Client: I'd like to go through a designed 88-residue minibinder against the ribosomal RNA large subunit methyltransferase H from Kyrpidia, one change at a time.
The target sequence: MSSIQVHILAVGKLKERYWAEAAQAYLKRLSFYADVYLDEVPDQPVPKTPNPGERDGVLAAEGEALLGRIKDRDWVTALTLDGRRWTSEQFAEQWQGWMSRGAARYVFVVGGTLGLHYRVTRRADALWSLSPLTFPHQMARVIVLEQLYRAFQILRGGTYHR
The starting binder: GLEEFLKKLTPEQREEFIEEIEALLEELEEAEDEEEKQKVKNLMFVQFILALYRNGKLEEFEKSPLYDEFQDPNVFYSQVLKFLESFQ

Computed backbone of the complex, before any changes:
């Protein structure tokens, strides 16, 4: 079985036990299909009502940390509100296409509370939107893991793809 | 309650959710301590969140008062048991 290397590169830690426990459960399920890693960079403090300068500072610091973990030959998918929205079946088709390009690593990037700096989205090879509205950023990385698992099931004709 | 949102799922989506929950109930029966039991109950809540995500109803749930109530895994678990009893 050929081993595919996937990194979920995210800003901040999973603070809620149920998100962390769910992430571990899906990593276990995914281990049959791929080498999947959760990588974290430190989040930056965000004031309650940040002005544009404060927003830019947080985004730039988080963005630089994220970019420092990305290699030139990585295939990068960034999670953004204005990215492409896919059904599970459409995402499976995208995933199959991306894997066929033969990158050494496939990196999914999840921003913090304020999203991603434009330099990160500019680096990305694909932009993916999980929802038209924002939700806790901790949830996003669990959804990515679940959708990857579903994509592998769909591509292998598993019952989960229904 | 929980039924309000489960009604929004297609029958197929609802069946998938029930199957995941039944597997977790088996794990719960096998759990040896309270920490493991709480972990399993947390996974049940996550399955509900994922079901709502797949149906496009997660936003509606997050805006509802149930979002805060269900953060307590014991509250969510009791709602799961109530739903399963009514579903048979």
């Amino acid at each position: 079985m050929s081993s595919i290397q996937v990194h979920i590169l995210a800003v901040g830690k999973l603070k809620e036990r149920y998100w962390a426990e769910a992430a571990q459960a899906y990593l276990k399920r995914l281990s049959f299909y791929a080498d999947v890693y959760l990588d974290e960079v430190p989040d930056q403090p965000v004031p309650k009502t940040p002005n544009p300068g404060e927003r830019d500072g947080v985004l730039a610091a988080e963005g630089e940390a994220l970019l420092g973990r990305i290699k030139d030959r990585d295939w990068v998918t960034a999670l953004t509100l204005d990215g492409r929205r896919w059904t599970s079946e459409q995402f499976a088709e995208q995933w199959q296409g991306w894997m066929s390009r033969g990158a050494a690593r496939y990196v999914f990037v999840v921003g913090g509370t304020l999203g991603l700096h434009y330099r990160v989205t500019r680096r990305a090879d694909a932009l993916w939107s999980l929802s038209p509205l924002t939700f806790p950023h901790q949830m996003a990385r669990v959804i990515v893991l679940e959708q990857l698992y579903r994509a592998f099931q769909i591509l292998r004709g598993g019952t989960y793809h229904r | 309650g929980l039924e309000e949102f489960l009604k929004k799922l297609t029958p197929e989506q609802r069946e998938e959710f029930i199957e995941e929950i039944e597997a977790l109930l088996e794990e719960l029966e096998e759990a040896e301590d309270e920490e493991e039991k709480q972990k399993v109950k947390n996974l049940m809540f996550v399955q509900f969140i994922l079901a709502l995500y797949r149906n496009g109803k997660l936003e509606e749930f997050e805006k509802s008062p149930l979002y805060d109530e269900f953060q307590d895994p014991n509250v969510f678990y009791s709602q799961v048991l109530k739903f399963l009893e009514s579903f048979q």
Which part of the target does it face?

Consultant: Mostly two target helices and a loop. One helix offers Arg17, Tyr18, Trp19, Glu21, Ala22, Tyr26 and Arg29; the other offers Met139, Ile143, Glu146, Gln147 and Arg150. The loop runs from Leu130 to Pro136. In the starting model, binder helix 3 does most of the work: Leu43, Val46 and Leu50 lie against nonpolar surface, while Arg54 pairs with target Glu146. From binder helix 2, Glu16 and Glu20 pair with target Arg150 and Arg29. Nothing here is measured at the bench: the structures are computed, and each effect is called from how favorably a structure prediction model rates the interface.

Client: Start with p.Asn42Phe, in the middle of binder helix 3. Summarise its binding consequence for the target.

Consultant: Reduced binding is predicted, by a wide margin, so the starting design remains the current lead. Asn42 touches target Tyr18 and hydrogen-bonds to Glu21. With Phe42 the model settles on no trustworthy placement, so its contacts can't be read and the cause stays open.

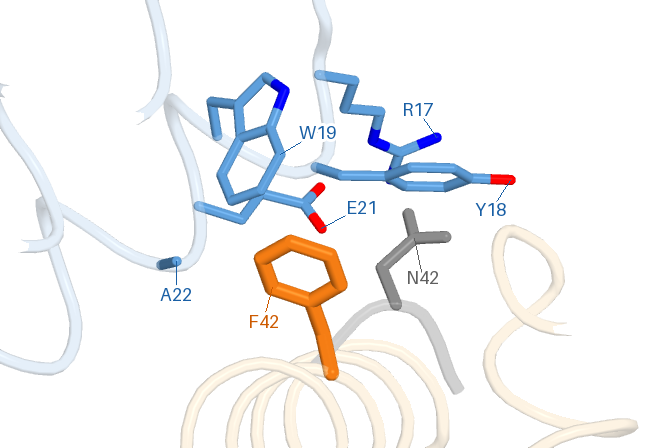
Close-up of p.Asn42Phe, with the old side chain in gray, the new one in orange, and target residues Arg17, Tyr18, Trp19, Glu21 and Ala22 in blue. The close-ups each come from a single predicted structure, whose polar contacts are dashed; the text goes by what most predictions agree on, which may be fewer bonds.

Client: Next, p.Glu59Met in binder helix 4. Is this variant a stronger binder?

Consultant: No, it's predicted to be a weaker one, and the current lead is unchanged. Glu59 rests against Leu133 in the target loop; Met59 keeps no lasting contact with the target. The loss of that contact probably contributes, though the model doesn't show why a nonpolar side chain fails to hold on to a leucine.

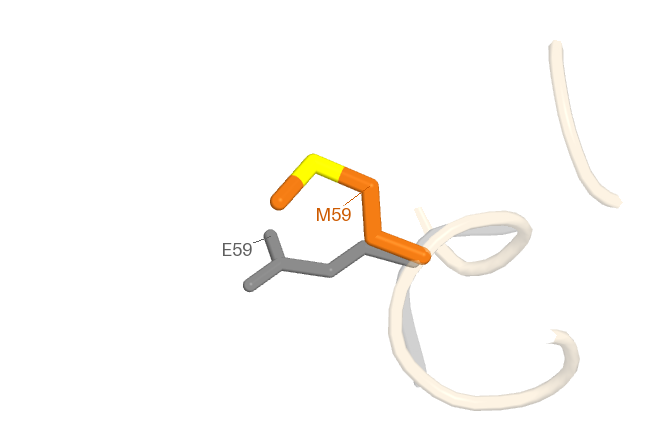
Close-up of p.Glu59Met, the old binder laid onto the new pose, with no target residue close enough to be drawn.

Client: And p.Glu62Met, one turn further along helix 4? Does it reduce the binder's affinity for the target?

Consultant: No, predicted affinity increases, and by a large step. This variant becomes the current lead. Glu62 only grazes target Thr134, Phe135, Pro136 and Met139, whereas Met62 sits firmly against the last three. Swapping a charge for a nonpolar side chain likely suits this greasy patch. Nearby, binder Glu59 also gains a hydrogen bond to target Ser131 and contact with Phe135.

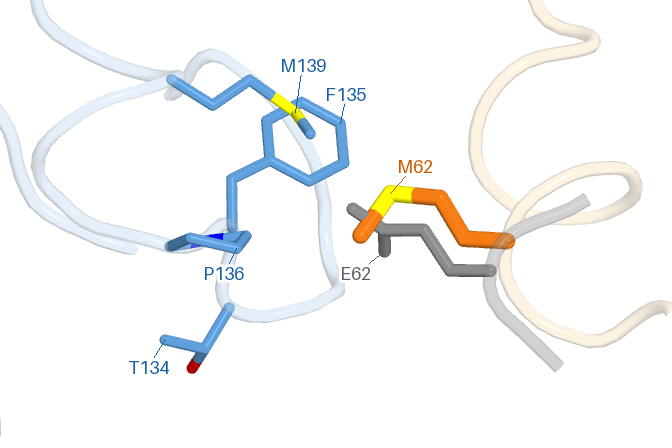
Close-up of p.Glu62Met with target residues Thr134, Phe135, Pro136 and Met139.

Client: Now p.Glu35Asp, near the start of helix 3. Summarise its binding consequence.

Consultant: Essentially unaltered binding is predicted, so the change isn't carried forward. The backbone of Glu35 hydrogen-bonds to target Arg17; Asp35 forms a salt bridge with that arginine instead. Both residues are acidic, which plausibly keeps this edge even. Binder Ile49 loses its contact with target Trp19, at no visible cost overall.

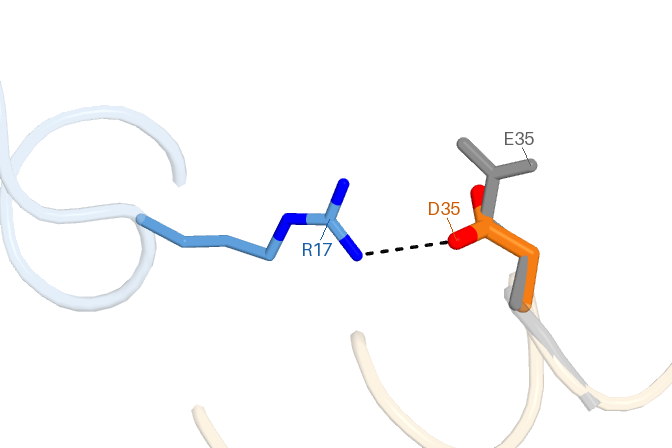
Close-up of p.Glu35Asp with target residue Arg17.

Client: At the far end of helix 3, p.Arg54Phe. Is that a stronger binder?

Consultant: No, a weaker one is expected, and the current lead stays. Arg54 pairs with target Glu146 and also lies along Arg150, despite the like charges. Phe54 touches Glu146, Gln147 and Arg150, but an uncharged ring can't form the salt bridge, which may be part of the loss. Binder Glu16 also lets go of target Arg150.

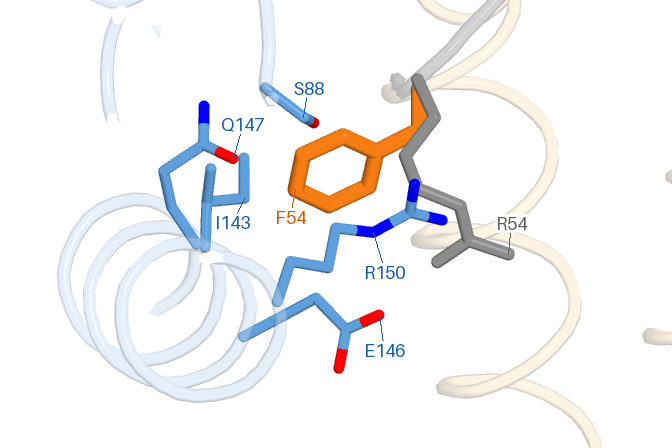
Close-up of p.Arg54Phe with target residues Ser88, Ile143, Glu146, Gln147 and Arg150.

Client: Same position, but small and polar: p.Arg54Thr. Does it reduce affinity?

Consultant: No, predicted affinity holds about steady, so the current lead keeps Arg54. The salt bridge to target Glu146 goes, but Thr54 hydrogen-bonds to Gln147 and Arg150. Those polar contacts may offset the lost charge pair. Elsewhere, binder Glu15 and Glu35 gain salt bridges with target Arg162 and Arg17, while Asn42 loses its hydrogen bond to Glu21.

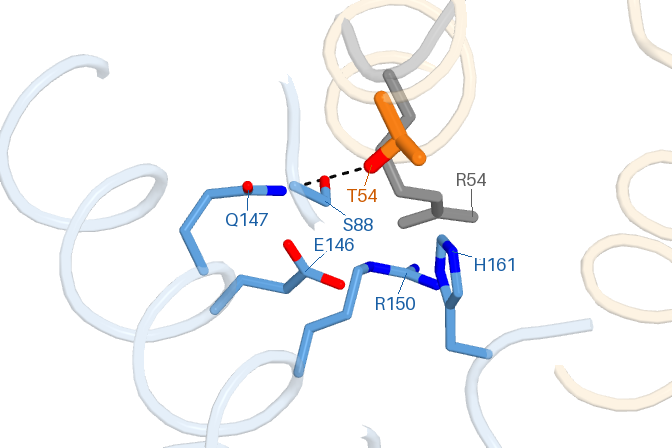
Close-up of p.Arg54Thr with target residues Ser88, Glu146, Gln147, Arg150 and His161.

Client: Over to binder helix 2, with p.Glu20Ser. Summarise the consequence.

Consultant: Reduced binding is predicted, and the current lead is retained. Glu20 forms a salt bridge with target Arg29. Ser20 is short and uncharged, and makes no lasting contact there. Leaving that arginine without its partner is the likely reason.

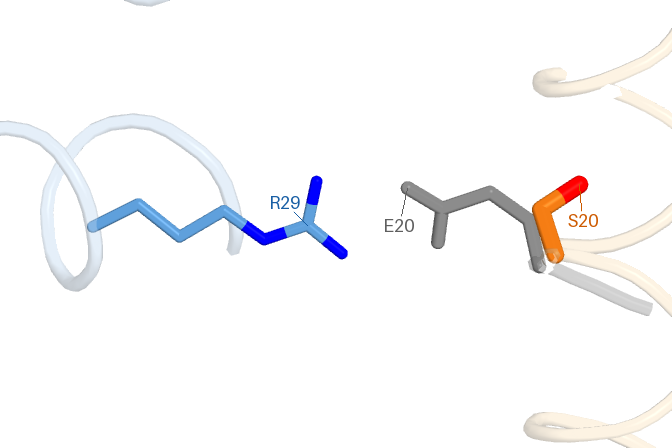
Close-up of p.Glu20Ser with target residue Arg29.

Client: Back at position 54, p.Arg54Tyr pairs a ring with a hydroxyl. Is this variant a stronger binder?

Consultant: No, the prediction is a weaker binder, and Arg54 remains in the current lead. Tyr54 touches target Glu146, Gln147 and Arg150 and hydrogen-bonds to the last two, as Thr54 does. Hydrogen bonds there are evidently not enough, and the bulk of the ring may be the problem. Binder Leu50 also loses target Ile143, and Glu59 loses its hydrogen bond to Ser131.

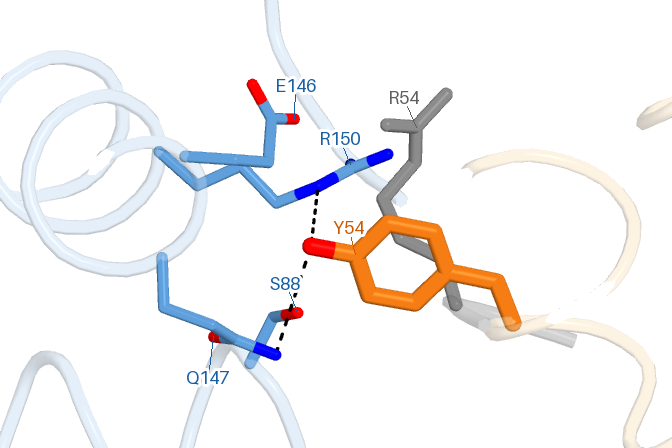
Close-up of p.Arg54Tyr with target residues Ser88, Glu146, Gln147 and Arg150.

Client: What about p.Gln71Asn, in helix 5? Does it reduce affinity?

Consultant: No, affinity is predicted to stay about level, and the current lead keeps Gln71. In that lead, Gln71 makes only a glancing contact with target Tyr18, and so does Asn71. Trading one amide for a slightly shorter one at the margin probably matters little.

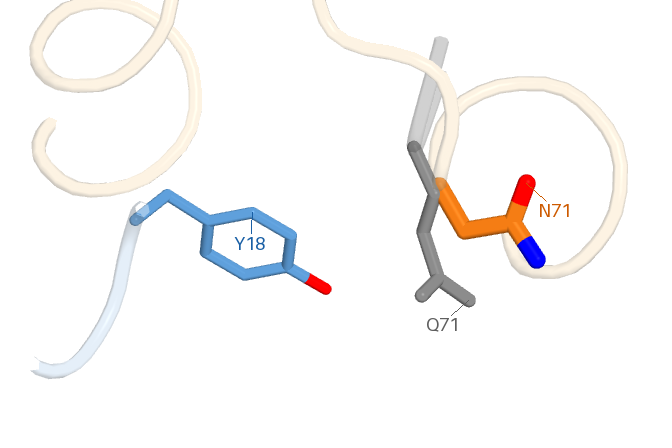
Close-up of p.Gln71Asn with target residue Tyr18.

Client: Then p.Tyr53Gly, in helix 3. Summarise its binding consequence.

Consultant: Strongly reduced binding is predicted, so the current lead stands. Tyr53 fills a spot among target Leu130, Phe135, Ile143 and Gln147. Gly53 has no side chain to do so, which is the likely root of the loss. The whole binder moves in the model: Glu20 exchanges target Arg29 for Arg150, and Lys39 comes away from Glu21.

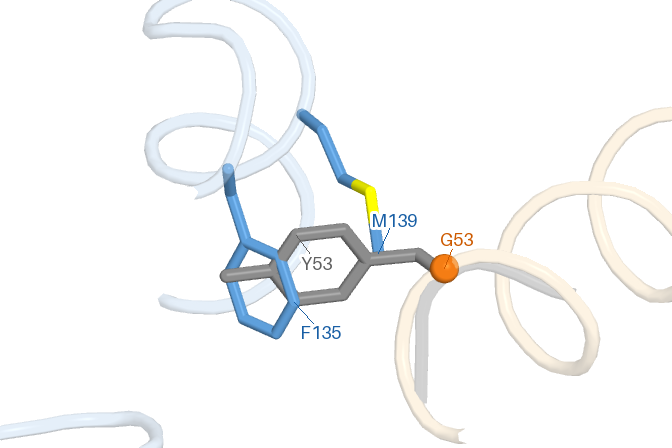
Close-up of p.Tyr53Gly, the old binder laid onto the new pose, with target residues Phe135 and Met139.

Client: Now two changes together, p.Glu59Lys and p.Tyr67Ile. Is the pair a stronger binder?

Consultant: No, a weaker one is predicted, and neither change is kept. Lys59 still lies against target Leu133 and Phe135, but its hydrogen bond goes to the backbone of Thr134 rather than to Ser131. Ile67 loses the contact Tyr67 has with target Met139. That lost contact may matter, but the two effects can't be separated.

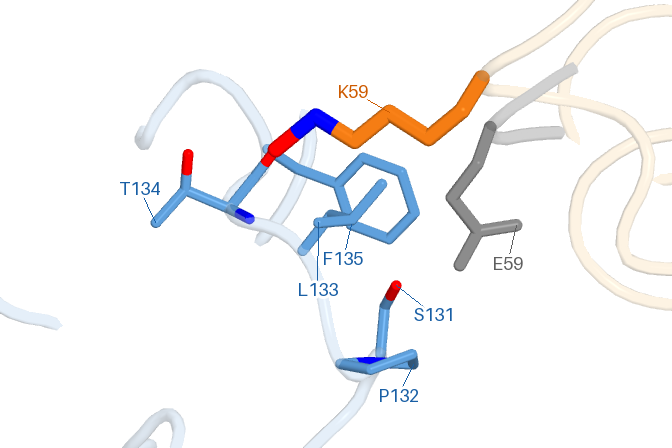
Close-up of p.Glu59Lys with target residues Ser131, Pro132, Leu133, Thr134 and Phe135.

Client: Let's revisit p.Asn42Phe, this time with Met62 in place. Does it reduce affinity now?

Consultant: No, affinity is now predicted to increase, plainly, and this variant becomes the current lead. Phe42 gives up the hydrogen bond to target Glu21 but lies against both Tyr18 and Trp19, where an aromatic side chain is plausibly at home. Why the same change fails in the starting design isn't clear from the contacts, so its benefit may depend on the background.

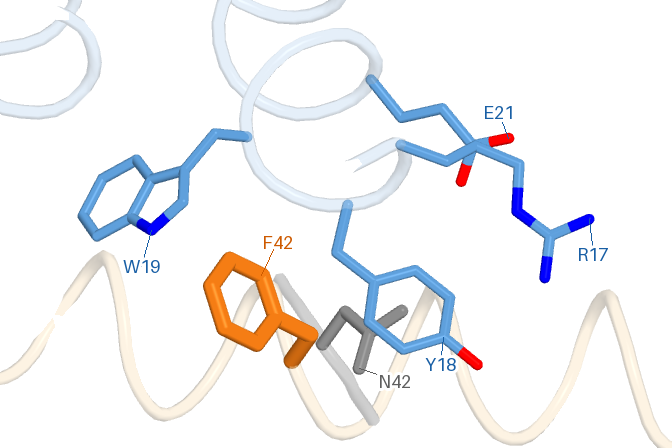
Close-up of p.Asn42Phe with target residues Arg17, Tyr18, Trp19 and Glu21.

Client: Another pair: p.Phe42Trp with p.Tyr53Phe. Summarise the consequence.

Consultant: Much reduced binding is predicted, and the current lead holds. Trp42 keeps target Tyr18 but loses Trp19. Phe53 keeps every neighbor Tyr53 has, though without the hydroxyl. Binder Tyr67 also loses target Met139. These modest shifts don't account for so large a drop, nor show which change is responsible.

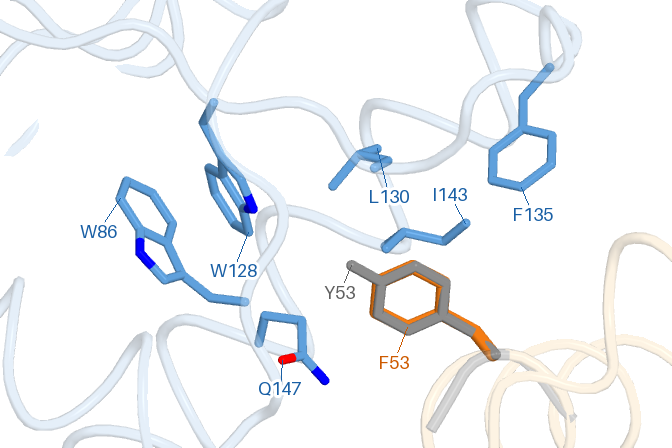
Close-up of p.Tyr53Phe with target residues Trp86, Trp128, Leu130, Phe135, Ile143 and Gln147.

Client: Position 54 again, with the charge kept: p.Arg54Lys. Is it a stronger binder?

Consultant: No, it's expected to be weaker, and Arg54 stays in the current lead. Lys54 retains the salt bridge with target Glu146 and still lies near Arg150, so the contacts don't explain the loss. Positive charge alone is apparently not sufficient here.

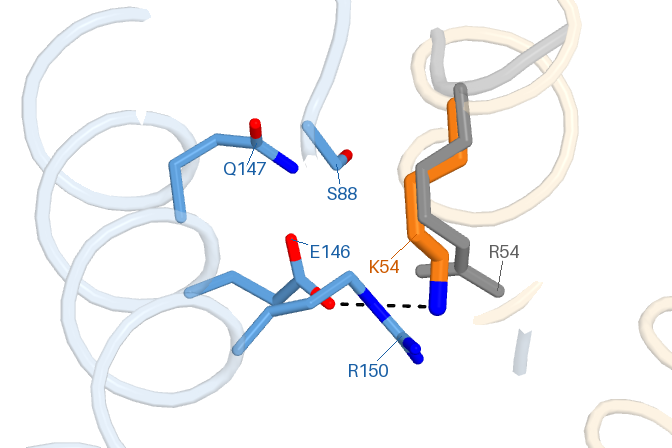
Close-up of p.Arg54Lys with target residues Ser88, Glu146, Gln147 and Arg150.

Client: And p.Glu20Arg combined with p.Arg54Gly? Does the pair reduce affinity?

Consultant: Yes, predicted affinity decreases, and the current lead is unchanged. Arg20 abandons target Arg29, pairs with Glu146 instead and reaches Tyr160. Gly54 makes no lasting contact. Reversing the charge opposite Arg29 is a plausible liability, but the pair can't be untangled.

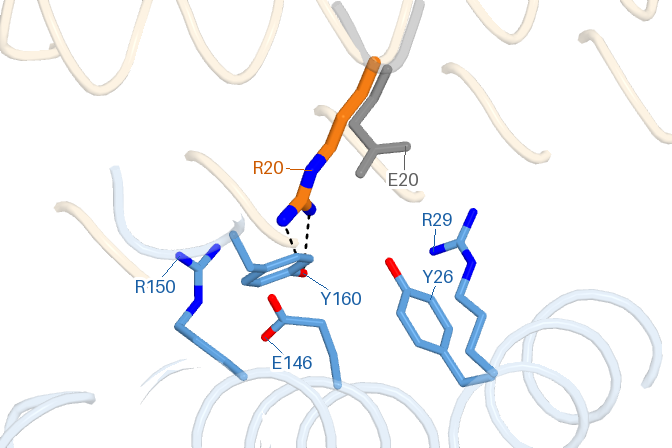
Close-up of p.Glu20Arg with target residues Tyr26, Arg29, Glu146, Arg150 and Tyr160.

Client: Next, p.Lys39Ser with p.Leu43Met, both in helix 3. Summarise their binding consequence.

Consultant: Enhanced binding is predicted, a plain gain, and both changes enter the current lead. Lys39 lies against target Glu21; Ser39 hydrogen-bonds to it and also touches Tyr18. Leu43 meets only Ala22, while Met43 reaches Tyr26 too. The wider contact may help, but neither change can claim the credit alone.

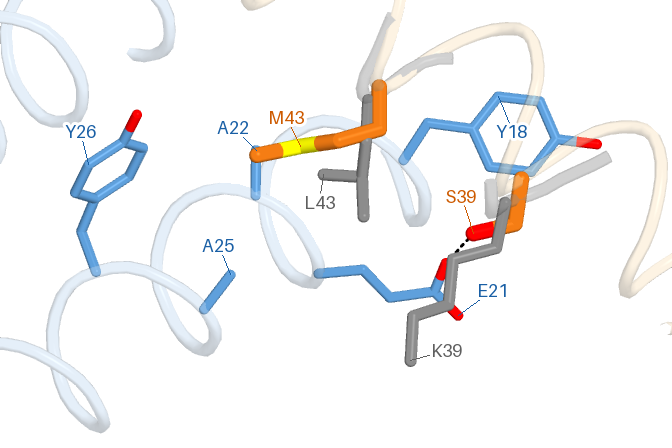
Close-up of p.Lys39Ser and p.Leu43Met with target residues Tyr18, Glu21, Ala22, Ala25 and Tyr26.

Client: On that lead, p.Arg54Trp. Is it a stronger binder?

Consultant: No, a much weaker one is predicted, so Arg54 stays. Trp54 touches target Arg150 but loses the salt bridge with Glu146. As with Phe and Tyr, a large ring seems poorly suited to this charged spot.

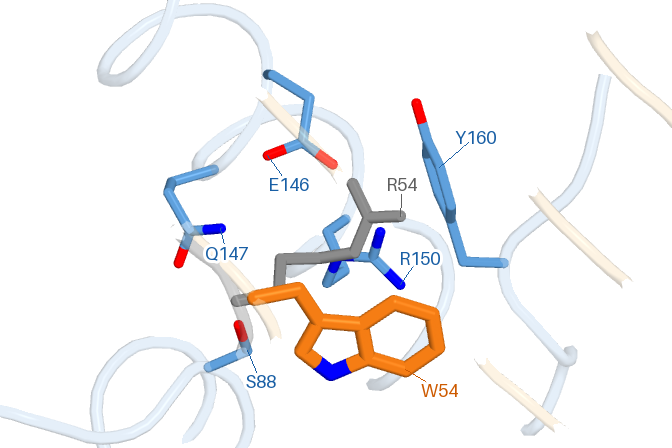
Close-up of p.Arg54Trp with target residues Ser88, Glu146, Gln147, Arg150 and Tyr160.

Client: And p.Met43Ala with p.Tyr53His? Does this pair reduce affinity?

Consultant: Yes, predicted affinity falls sharply, and neither change is kept. Ala43 is too short to hold target Ala22 and Tyr26, a likely part of the loss. His53 keeps Phe135, Ile143 and Gln147 and hydrogen-bonds to the backbone of Leu130. Binder Glu59 also loses a salt bridge with target Arg85. The two contributions remain mixed.

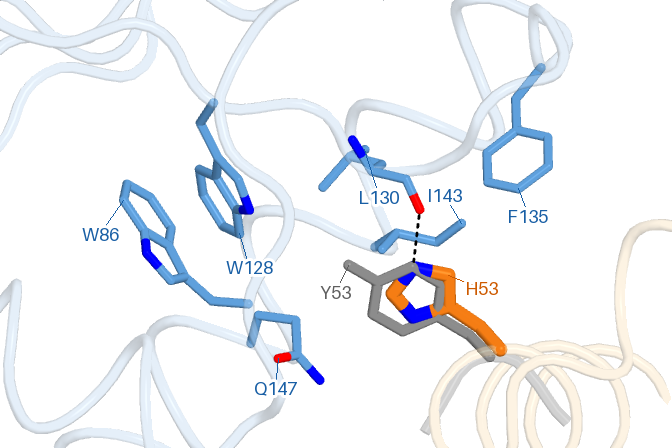
Close-up of p.Tyr53His with target residues Trp86, Trp128, Leu130, Phe135, Ile143 and Gln147.

Client: Which design is best overall, then?

Consultant: The lead carrying p.Lys39Ser, p.Asn42Phe, p.Leu43Met and p.Glu62Met, which is predicted to bind far better than the starting design.
Its sequence: GLEEFLKKLTPEQREEFIEEIEALLEELEEAEDEEEKQSVKFMMFVQFILALYRNGKLEEFMKSPLYDEFQDPNVFYSQVLKFLESFQ

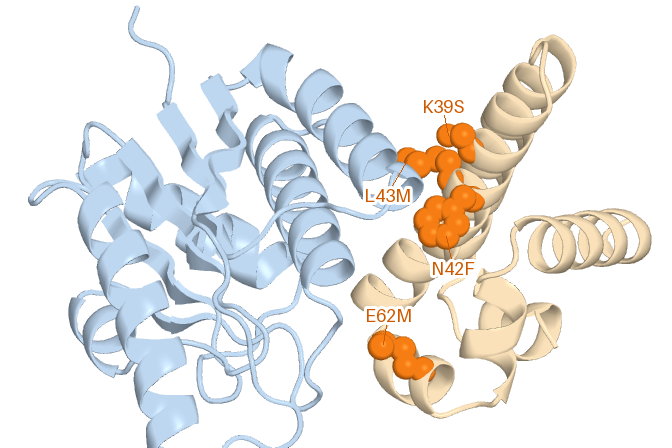
The whole final complex, target in pale blue and binder in pale orange, with the side chains that differ from the start as orange spheres.

Client: What does this target want from a binder?

Consultant: The predictions favor a nonpolar side chain at binder position 62, against target Phe135, Pro136 and Met139; Met62 is the clearest single gain. They favor Phe42 beside Tyr18 and Trp19, but only once Met62 is present. Ser39 and Met43 are favored as a pair, facing Glu21, Ala22 and Tyr26.

Tyr53 is worth keeping: glycine there is costly by itself, while Phe and His are tested only alongside other changes. Glu20 should stay acidic opposite target Arg29. Glu59 also looks worth keeping near Ser131 and Leu133, since Met59 alone is unfavorable and Lys59 falls short in a pair.

At position 54, Arg is the safest choice. Thr is about level, Lys is weaker, and the aromatic rings are best avoided. Positions 35 and 71 tolerate the close substitutions Asp and Asn. Whether any of this holds in a real binding experiment is still unknown.